# A nanobody against a CdiI immunity protein domain

The site on this target, a CdiI immunity protein domain-containing protein from Micromonosporaceae, mixes phenylalanines with acidic and polar residues across helices and loops. A binder has to cover the greasy rings without stranding polar groups that lose their water.

Target sequence: MTNSTEFEEAFTDFVRSTGRWRDCGPESLTRRWADFVDECVRGYDRDGGDYFNDLTARDALEKALRNPGLAGFDEMRSLAAAVAMADEEFKAELRPNAFLNFPESEWWVRGIVRRAGPRLAEYLRRNFNIEIDAI

Starting nanobody: DVQLVESGGGLVQPGGSLRLSCAASGDISYILAMGWYRQAPGKQRELVATINIAGSTKYADSVKGRFTISRDNAKNTVYLQMNSLRPEDTAVYYCNALRIVRGGRERDYWGQGTLVTVSS

A model of the two together, with the target as the first chain:
């Protein structure tokens, strides 16, 4: 049985090596993504810069999920399941393929939420000529 | 960090054409827009053209119909095709990239510039 401290250290070290400096542990990073998704379900109420910055948590999770050096830890299965649940909730909020500059594999940044608070809605209209439901 | 390298400037006669290129390298994740600005001697730097991740473009009124911005995503390179050039287009042309960085802040990155001279 793998020691949970060993997994936490290996995961955290890997995520930091990718350039991320906060919420680099398996629980904190997964919670960061789930919390962002919950915020989007309720109506994301921050600015466009914050929105794109928040998506970087999912970038970090993707790199960790694809890292063969972490695949041997049983804890990665529970993490993958938690991420998959949040992903399903987020996908339900998305208009897919808003930003074709991103590859299809990066579906979280390639799509855009269908509705959000006024700051993100205005940011999208102003910067990308994209209309979403303001709430 | 992001590095932007421009090329394609030079001397051209009025009515001629040039194609500027700008290659982005380094930490290019979350570059949301790229574009071209220009600065003539004694003047402020002004927008020429931009293209964003949604494919939307904007142009200065003075260049509409003559200049076309495009992007090659595979090469992380933006181009400015400049046709029907006029002496008034003489300037140093700067590539710009707008990136989201730590803390959700927007940061502009600039190239060193490439000189375009339109003269008889």
């Amino acid at each position: 049985m793998t020691n949970s401290t060993e997994f936490e250290e290996a995961f955290t070290d890997f995520v930091r090596s990718t350039g991320r400096w906060r919420d680099c542990g398996p629980e904190s990073l997964t919670r960061r993504w789930a919390d962002f998704v919950d915020e989007c379900v309720r109506g994301y109420d921050r600015d466009g810069g914050d929105y794109f910055n928040d998506l970087t948590a999912r970038d970090a999770l993707e790199k960790a999920l694809r890292n063969p050096g972490l695949a041997g830890f049983d804890e990665m299965r529970s993490l993958a399941a938690a991420v998959a649940m949040a992903d399903e909730e987020f996908k339900a909020e998305l208009r897919p393929n808003a930003f074709l500059n991103f590859p299809e594999s990066e579906w979280w940044v390639r799509g855009i939420v269908r509705r959000a608070g006024p700051r993100l809605a205005e940011y999208l209209r102003r910067n990308f000529n994209i209309e979403i439901d303001a709430i | 960090d992001v590095q932007l390298v421009e090329s394609g400037g030079g001397l051209v006669q009025p009515g001629g054409s040039l194609r500027l290129s700008c290659a982005a390298s380094g930490d290019i994740s979350y570059i949301l827009a790229m574009g071209w600005y220009r600065q003539a001697p004694g003047k402020q730097r002004e927008l020429v053209a931009t293209i964003n991740i949604a494919g939307s473009t904007k142009y200065a009124d003075s260049v509409k119909g003559r200049f076309t911005i495009s992007r090659d995503n595979a090469k992380n390179t933006v181009y400015l095709q400049m046709n029907s050039l006029r002496p008034e287009d003489t300037a140093v042309y700067y590539c710009n990239a707008l990136r989201i960085v730590r803390g959700g802040r927007e940061r502009d990155y600039w190239g060193q510039g490439t000189l375009v001279t339109v003269s008889s």

Numbering is sequential along each chain and follows no antibody scheme. All structures and binding changes here are computed, not measured. Each mutant is built on and compared with the working design, the best so far.

## N52->D + I53->E + S56->P

In CDR2, N52 and S56 hydrogen-bond to the target backbone at N127 and F128 respectively, while I53 lies against target F52, F99, N101, F102 and F128. What this trio produces is far weaker predicted binding. No reliable pose emerges. Acids beside an aromatic patch and the lost serine hydroxyl are plausible causes, but cannot be separated.

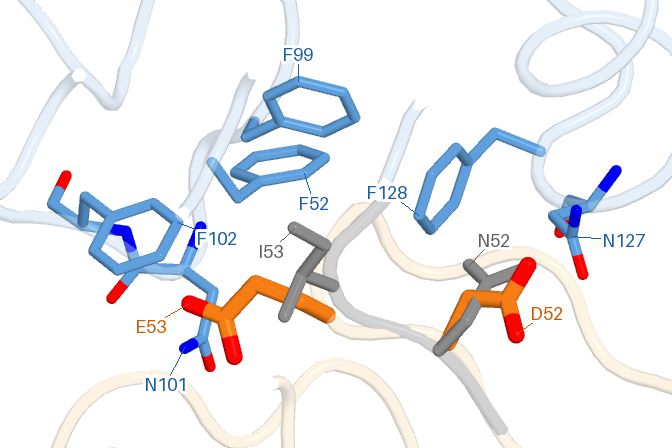
I53->E and N52->D overlaid on the earlier pose near target F52, F99, N127 and F128, with old side chains gray, new ones orange and target residues blue. Each close-up shows one of several predicted models, with close polar atoms joined by dashes; the text follows the consensus of the predictions, so the two can differ.

## Y30->K

Y30 in CDR1 rests on target F52, T56 and V109 and both contacts and hydrogen-bonds to target D59. Y30->K greatly weakens predicted binding, leaving the docking uncertain. Lysine could pair with the aspartate, but probably cannot replace the ring's broad surface.

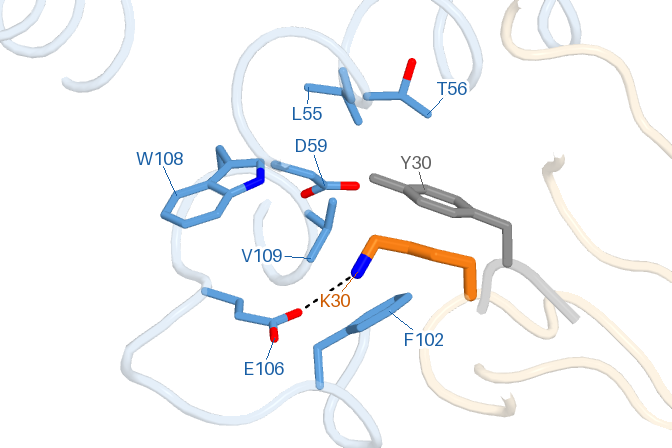
Y30->K near target T56, D59 and V109.

## G104->H

G104 in CDR3 grazes target G49, D50 and N53. Versus the working design, G104->H is probably much the weaker binder. It has no dependable placement; the loop may need glycine's small size or backbone freedom.

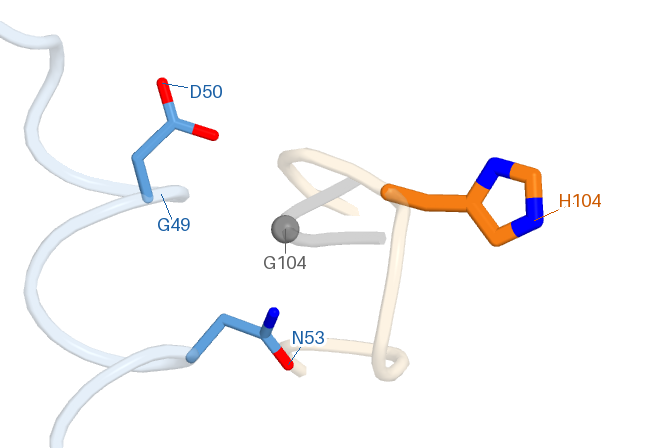
G104->H overlaid on the earlier pose beside target G49, D50 and N53.

## N52->R + S56->D + G103->P

This mutant changes the CDR2 residues bonded to the backbone of target N127 and F128, plus G103, which brushes target D50 and N53. Predicted binding comes out far weaker, with no trustworthy pose. New charges or a stiffened CDR3 could each be responsible.

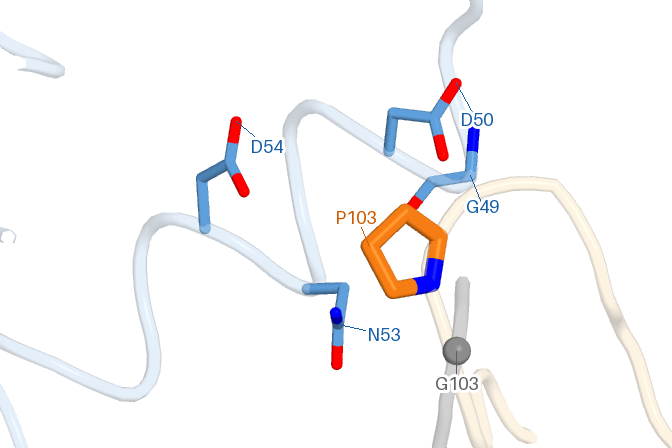
G103->P overlaid on the earlier pose near target D50 and N53.

## R102->Q

R102 in CDR3 leans on target W21. With R102->Q, the binder likely ranks below the working design. Glutamine still reaches the tryptophan, so the loss may reflect arginine's favorable cation–π chemistry with an indole ring.

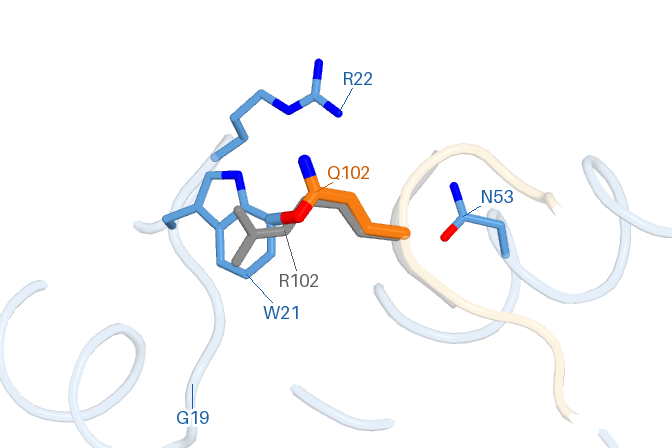
R102->Q beside target W21.

## T57->L

T57 in CDR2 makes no lasting contact with the target. What T57->L produces is tighter predicted binding, and this mutant becomes the working design. Leucine makes no lasting contact either, so the gain has no direct explanation at the interface.

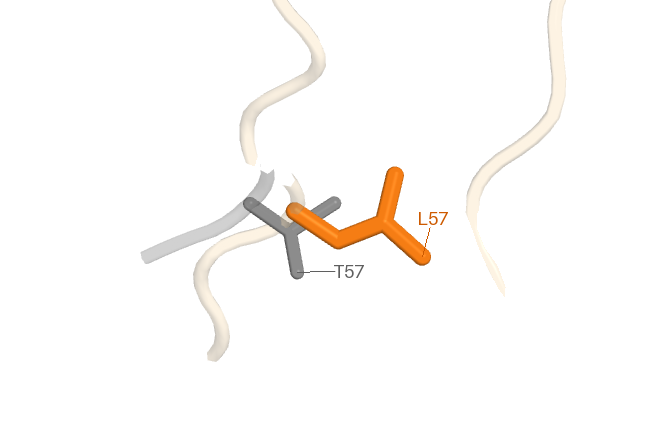
T57->L, with no target residue close enough to draw.

## G103->K

G103 only skims target D50 and N53. G103->K sharply weakens predicted binding. Lysine skims the same residues and forms no salt bridge with D50. Contacts do not account for the drop, which may come from losing glycine's flexibility.

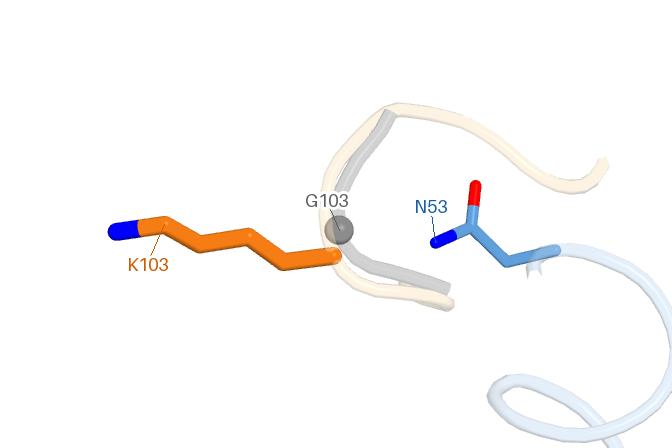
G103->K near target N53.

## A54->S

The methyl of A54 in CDR2 sits against target F99 and F128. Versus the working design, A54->S is probably the weaker binder. Serine keeps those contacts and adds a hydrogen bond to the F128 backbone, which apparently does not repay the cost of placing a hydroxyl among aromatic rings.

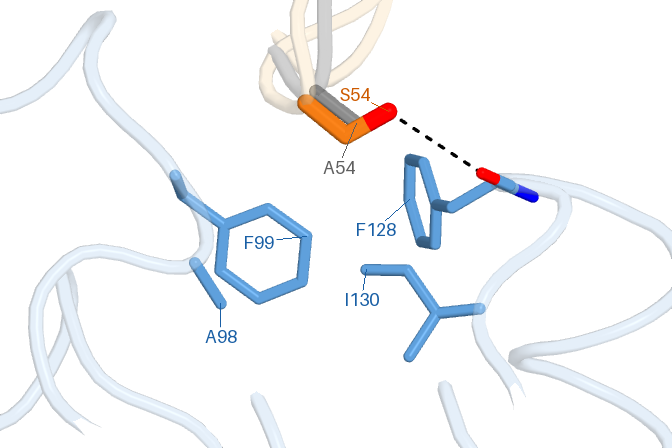
A54->S beside target F99 and F128.

## N52->M

N52 touches target F128 and hydrogen-bonds to the backbone of target N127. With N52->M alone, predicted binding comes out far weaker than for the working design, and the pose is unresolved. Methionine cannot donate that bond, suggesting that the short, neutral amide helps position CDR2.

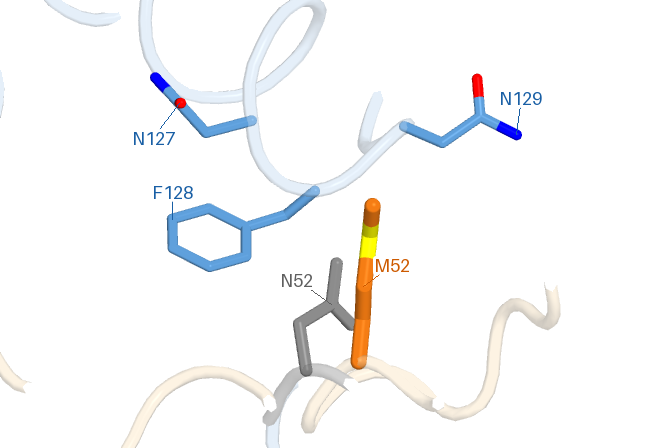
N52->M near target N127 and F128.

## Y30->R

In the working design, Y30 covers target F52, L55, T56, D59 and V109, with its hydrogen bond to D59 intact. With Y30->R, the binder likely ranks far lower. Arginine forms a salt bridge with D59, touches F52, L55 and T56, and bonds to the backbone of F52 and L55, while binder I100 gains contact with target G49 and N53. The V109 contact disappears, however, and polar bonds seem a poor exchange for tyrosine's fit.

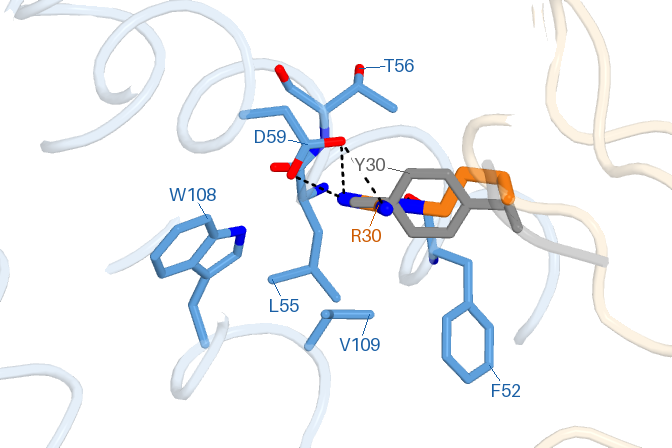
Y30->R among target F52, L55, T56, D59 and V109.

## I100->V

I100 in CDR3 presses against target F52. What I100->V produces is weaker predicted binding. Valine retains F52 and also meets target G49, and binder E106 settles against target Y123. These additions leave the loss unexplained, though the shorter side chain may cover F52 less well.

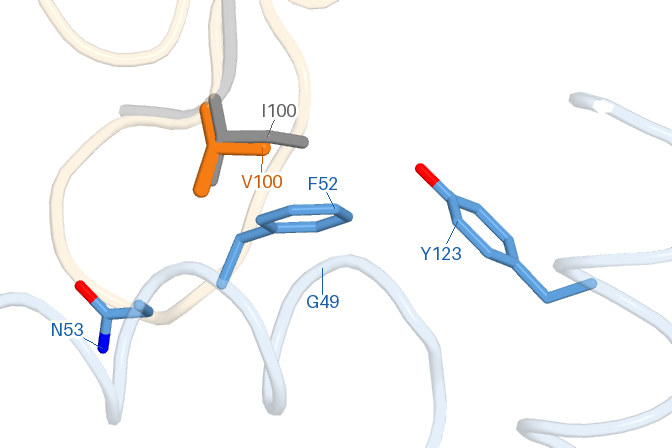
I100->V near target G49, F52 and Y123.

## I100->N + G103->T + G104->N

These CDR3 substitutions replace the isoleucine on target F52 and both glycines that graze target D50 and N53. Together they severely weaken predicted binding, and no convincing complex forms. Lost hydrophobic contact and a constrained loop may both contribute.

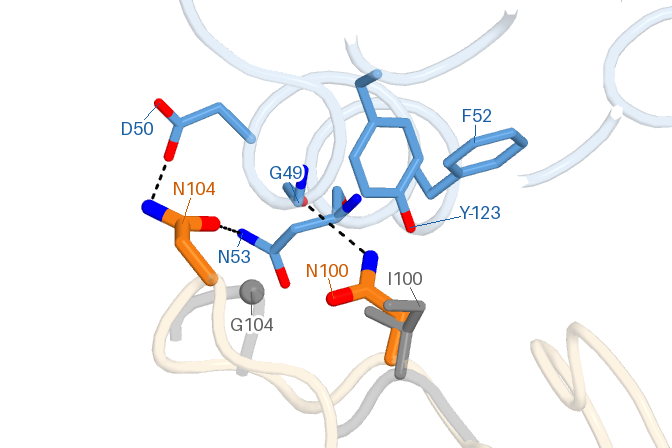
I100->N and G104->N near target G49, D50, F52 and N53.

## Y30->H

Y30 spans the target's helical surface from F52 to V109 and bonds to D59. Versus the working design, Y30->H is probably a far weaker binder. Its placement is uncertain. A smaller, more polar ring seems insufficient, so tyrosine's reach and hydroxyl may matter along with its aromaticity.

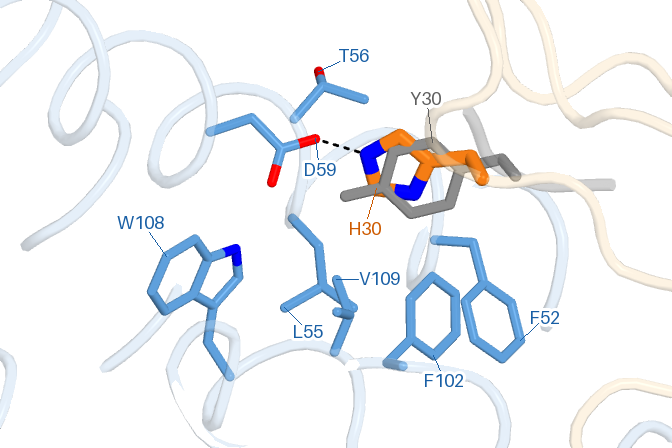
Y30->H near target F52, D59 and V109.

## I100->L

This substitution moves the branch point of the side chain resting on target F52. With I100->L, predicted binding comes out far weaker. Leucine still touches F52, but binder Y30 loses target L55 and binder L32 loses target F52. Isoleucine's particular shape appears to help seat CDR1.

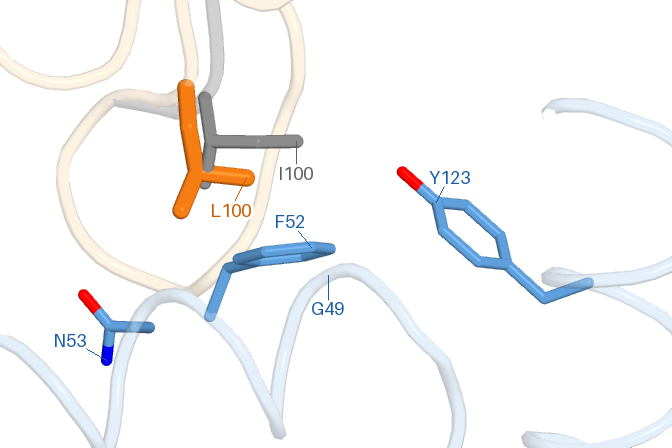
I100->L beside target F52.

## S56->N

In the working design, S56 makes only glancing contact with target F128. With S56->N, the binder likely ranks higher, and the substitution is carried forward alongside T57->L. Asparagine lies more fully against F128, probably because it reaches farther while remaining polar.

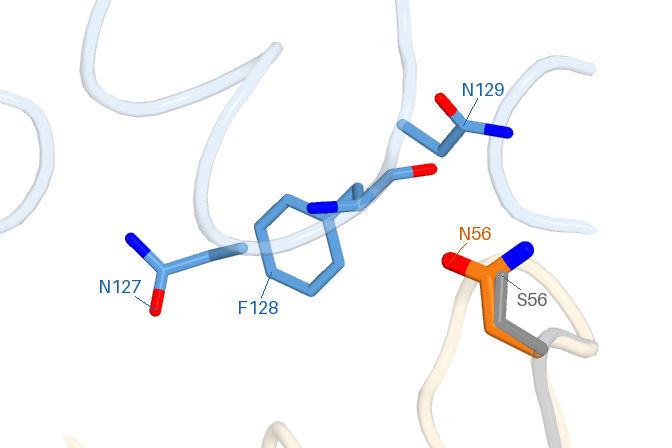
S56->N near target N127, F128 and N129.

## I53->V + G55->V + R99->K

I53 contacts target F52, F99, N101, F102 and F128, whereas G55 in CDR2 and R99 in CDR3 have no consistent partners. What the combination produces is tighter predicted binding, making it the working design.

V53 gives up F52, keeps the other contacts and forms backbone-to-backbone hydrogen bonds with target L100 and N101. Binder V55 brushes those same residues, the backbone of binder N52 bonds to N101, and binder K99 stays clear. CDR2 seems to settle closer to this target loop, although no single substitution can take the credit.

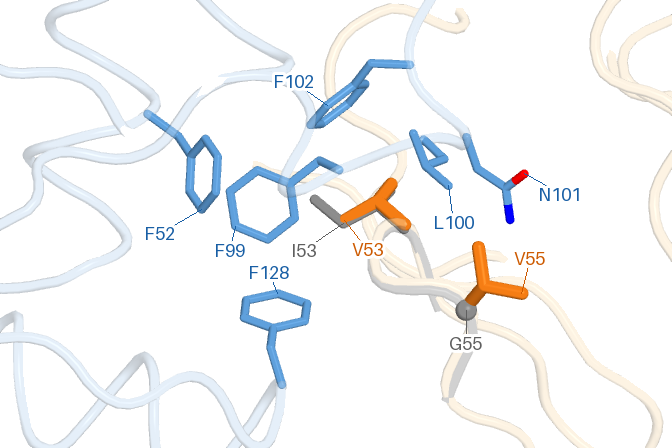
I53->V and G55->V near target F99, L100, N101, F102 and F128.

## A54->I

A54 remains against target F99 and F128. A54->I greatly weakens predicted binding. Isoleucine touches both rings, but binder N52 loses its bond to the target N127 backbone and binder N56 loses target F128. The extra bulk probably displaces its neighbors; taken with the serine result, this suggests room for little beyond a methyl.

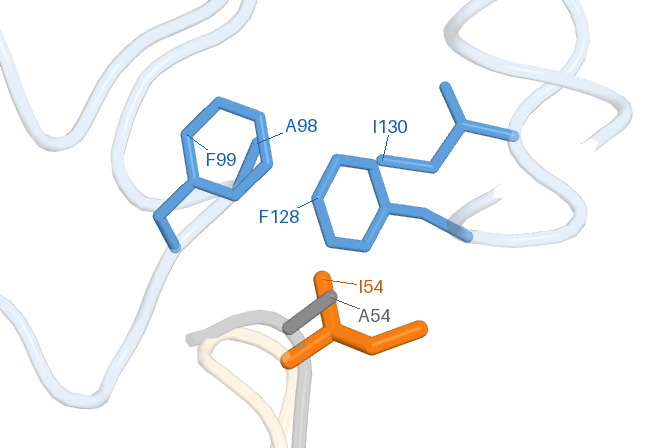
A54->I beside target F99 and F128.

## The resulting design

The best design carries I53->V + G55->V + S56->N + T57->L + R99->K. It is predicted to bind far better than the starting nanobody, and its interface is modelled with confidence.

Final sequence: DVQLVESGGGLVQPGGSLRLSCAASGDISYILAMGWYRQAPGKQRELVATINVAVNLKYADSVKGRFTISRDNAKNTVYLQMNSLRPEDTAVYYCNALKIVRGGRERDYWGQGTLVTVSS

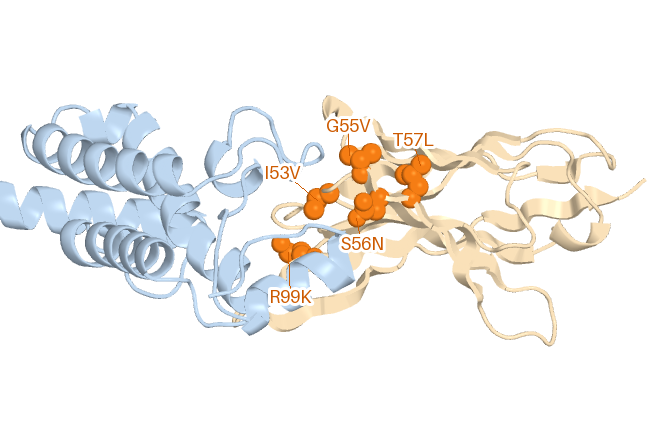
The final complex, with the target pale blue, the binder pale orange and side chains that differ from the start as orange spheres.

## What the predictions favor

On the helical side, the predictions favor binder Y30 covering the surface around target F52 and bonding to D59, with an isoleucine at binder position 100 against F52. Binder R102 is preferred to glutamine at target W21. Binder L32 bridges target F52 and F128, and binder E106 bonds to target Y123, though neither was varied.

Around target F99 and F128, they favor a compact CDR2: asparagine at 52 for the target N127 backbone, a branched hydrophobe at 53, alanine at 54 and asparagine at 56. Framework R71 and N73, also untested, meet target N101. Leucine at binder position 57 helps without steady contact, while V53, V55 and K99 are supported only as a set.

The changes to avoid are basic residues or histidine at binder position 30, a reshaped side chain at 100, replacement of N52, polarity or bulk at 54, and loss of the glycines at 103 and 104. At this site, an added hydrogen bond or salt bridge does not by itself improve predicted binding; close fit against the aromatic rings appears to matter more.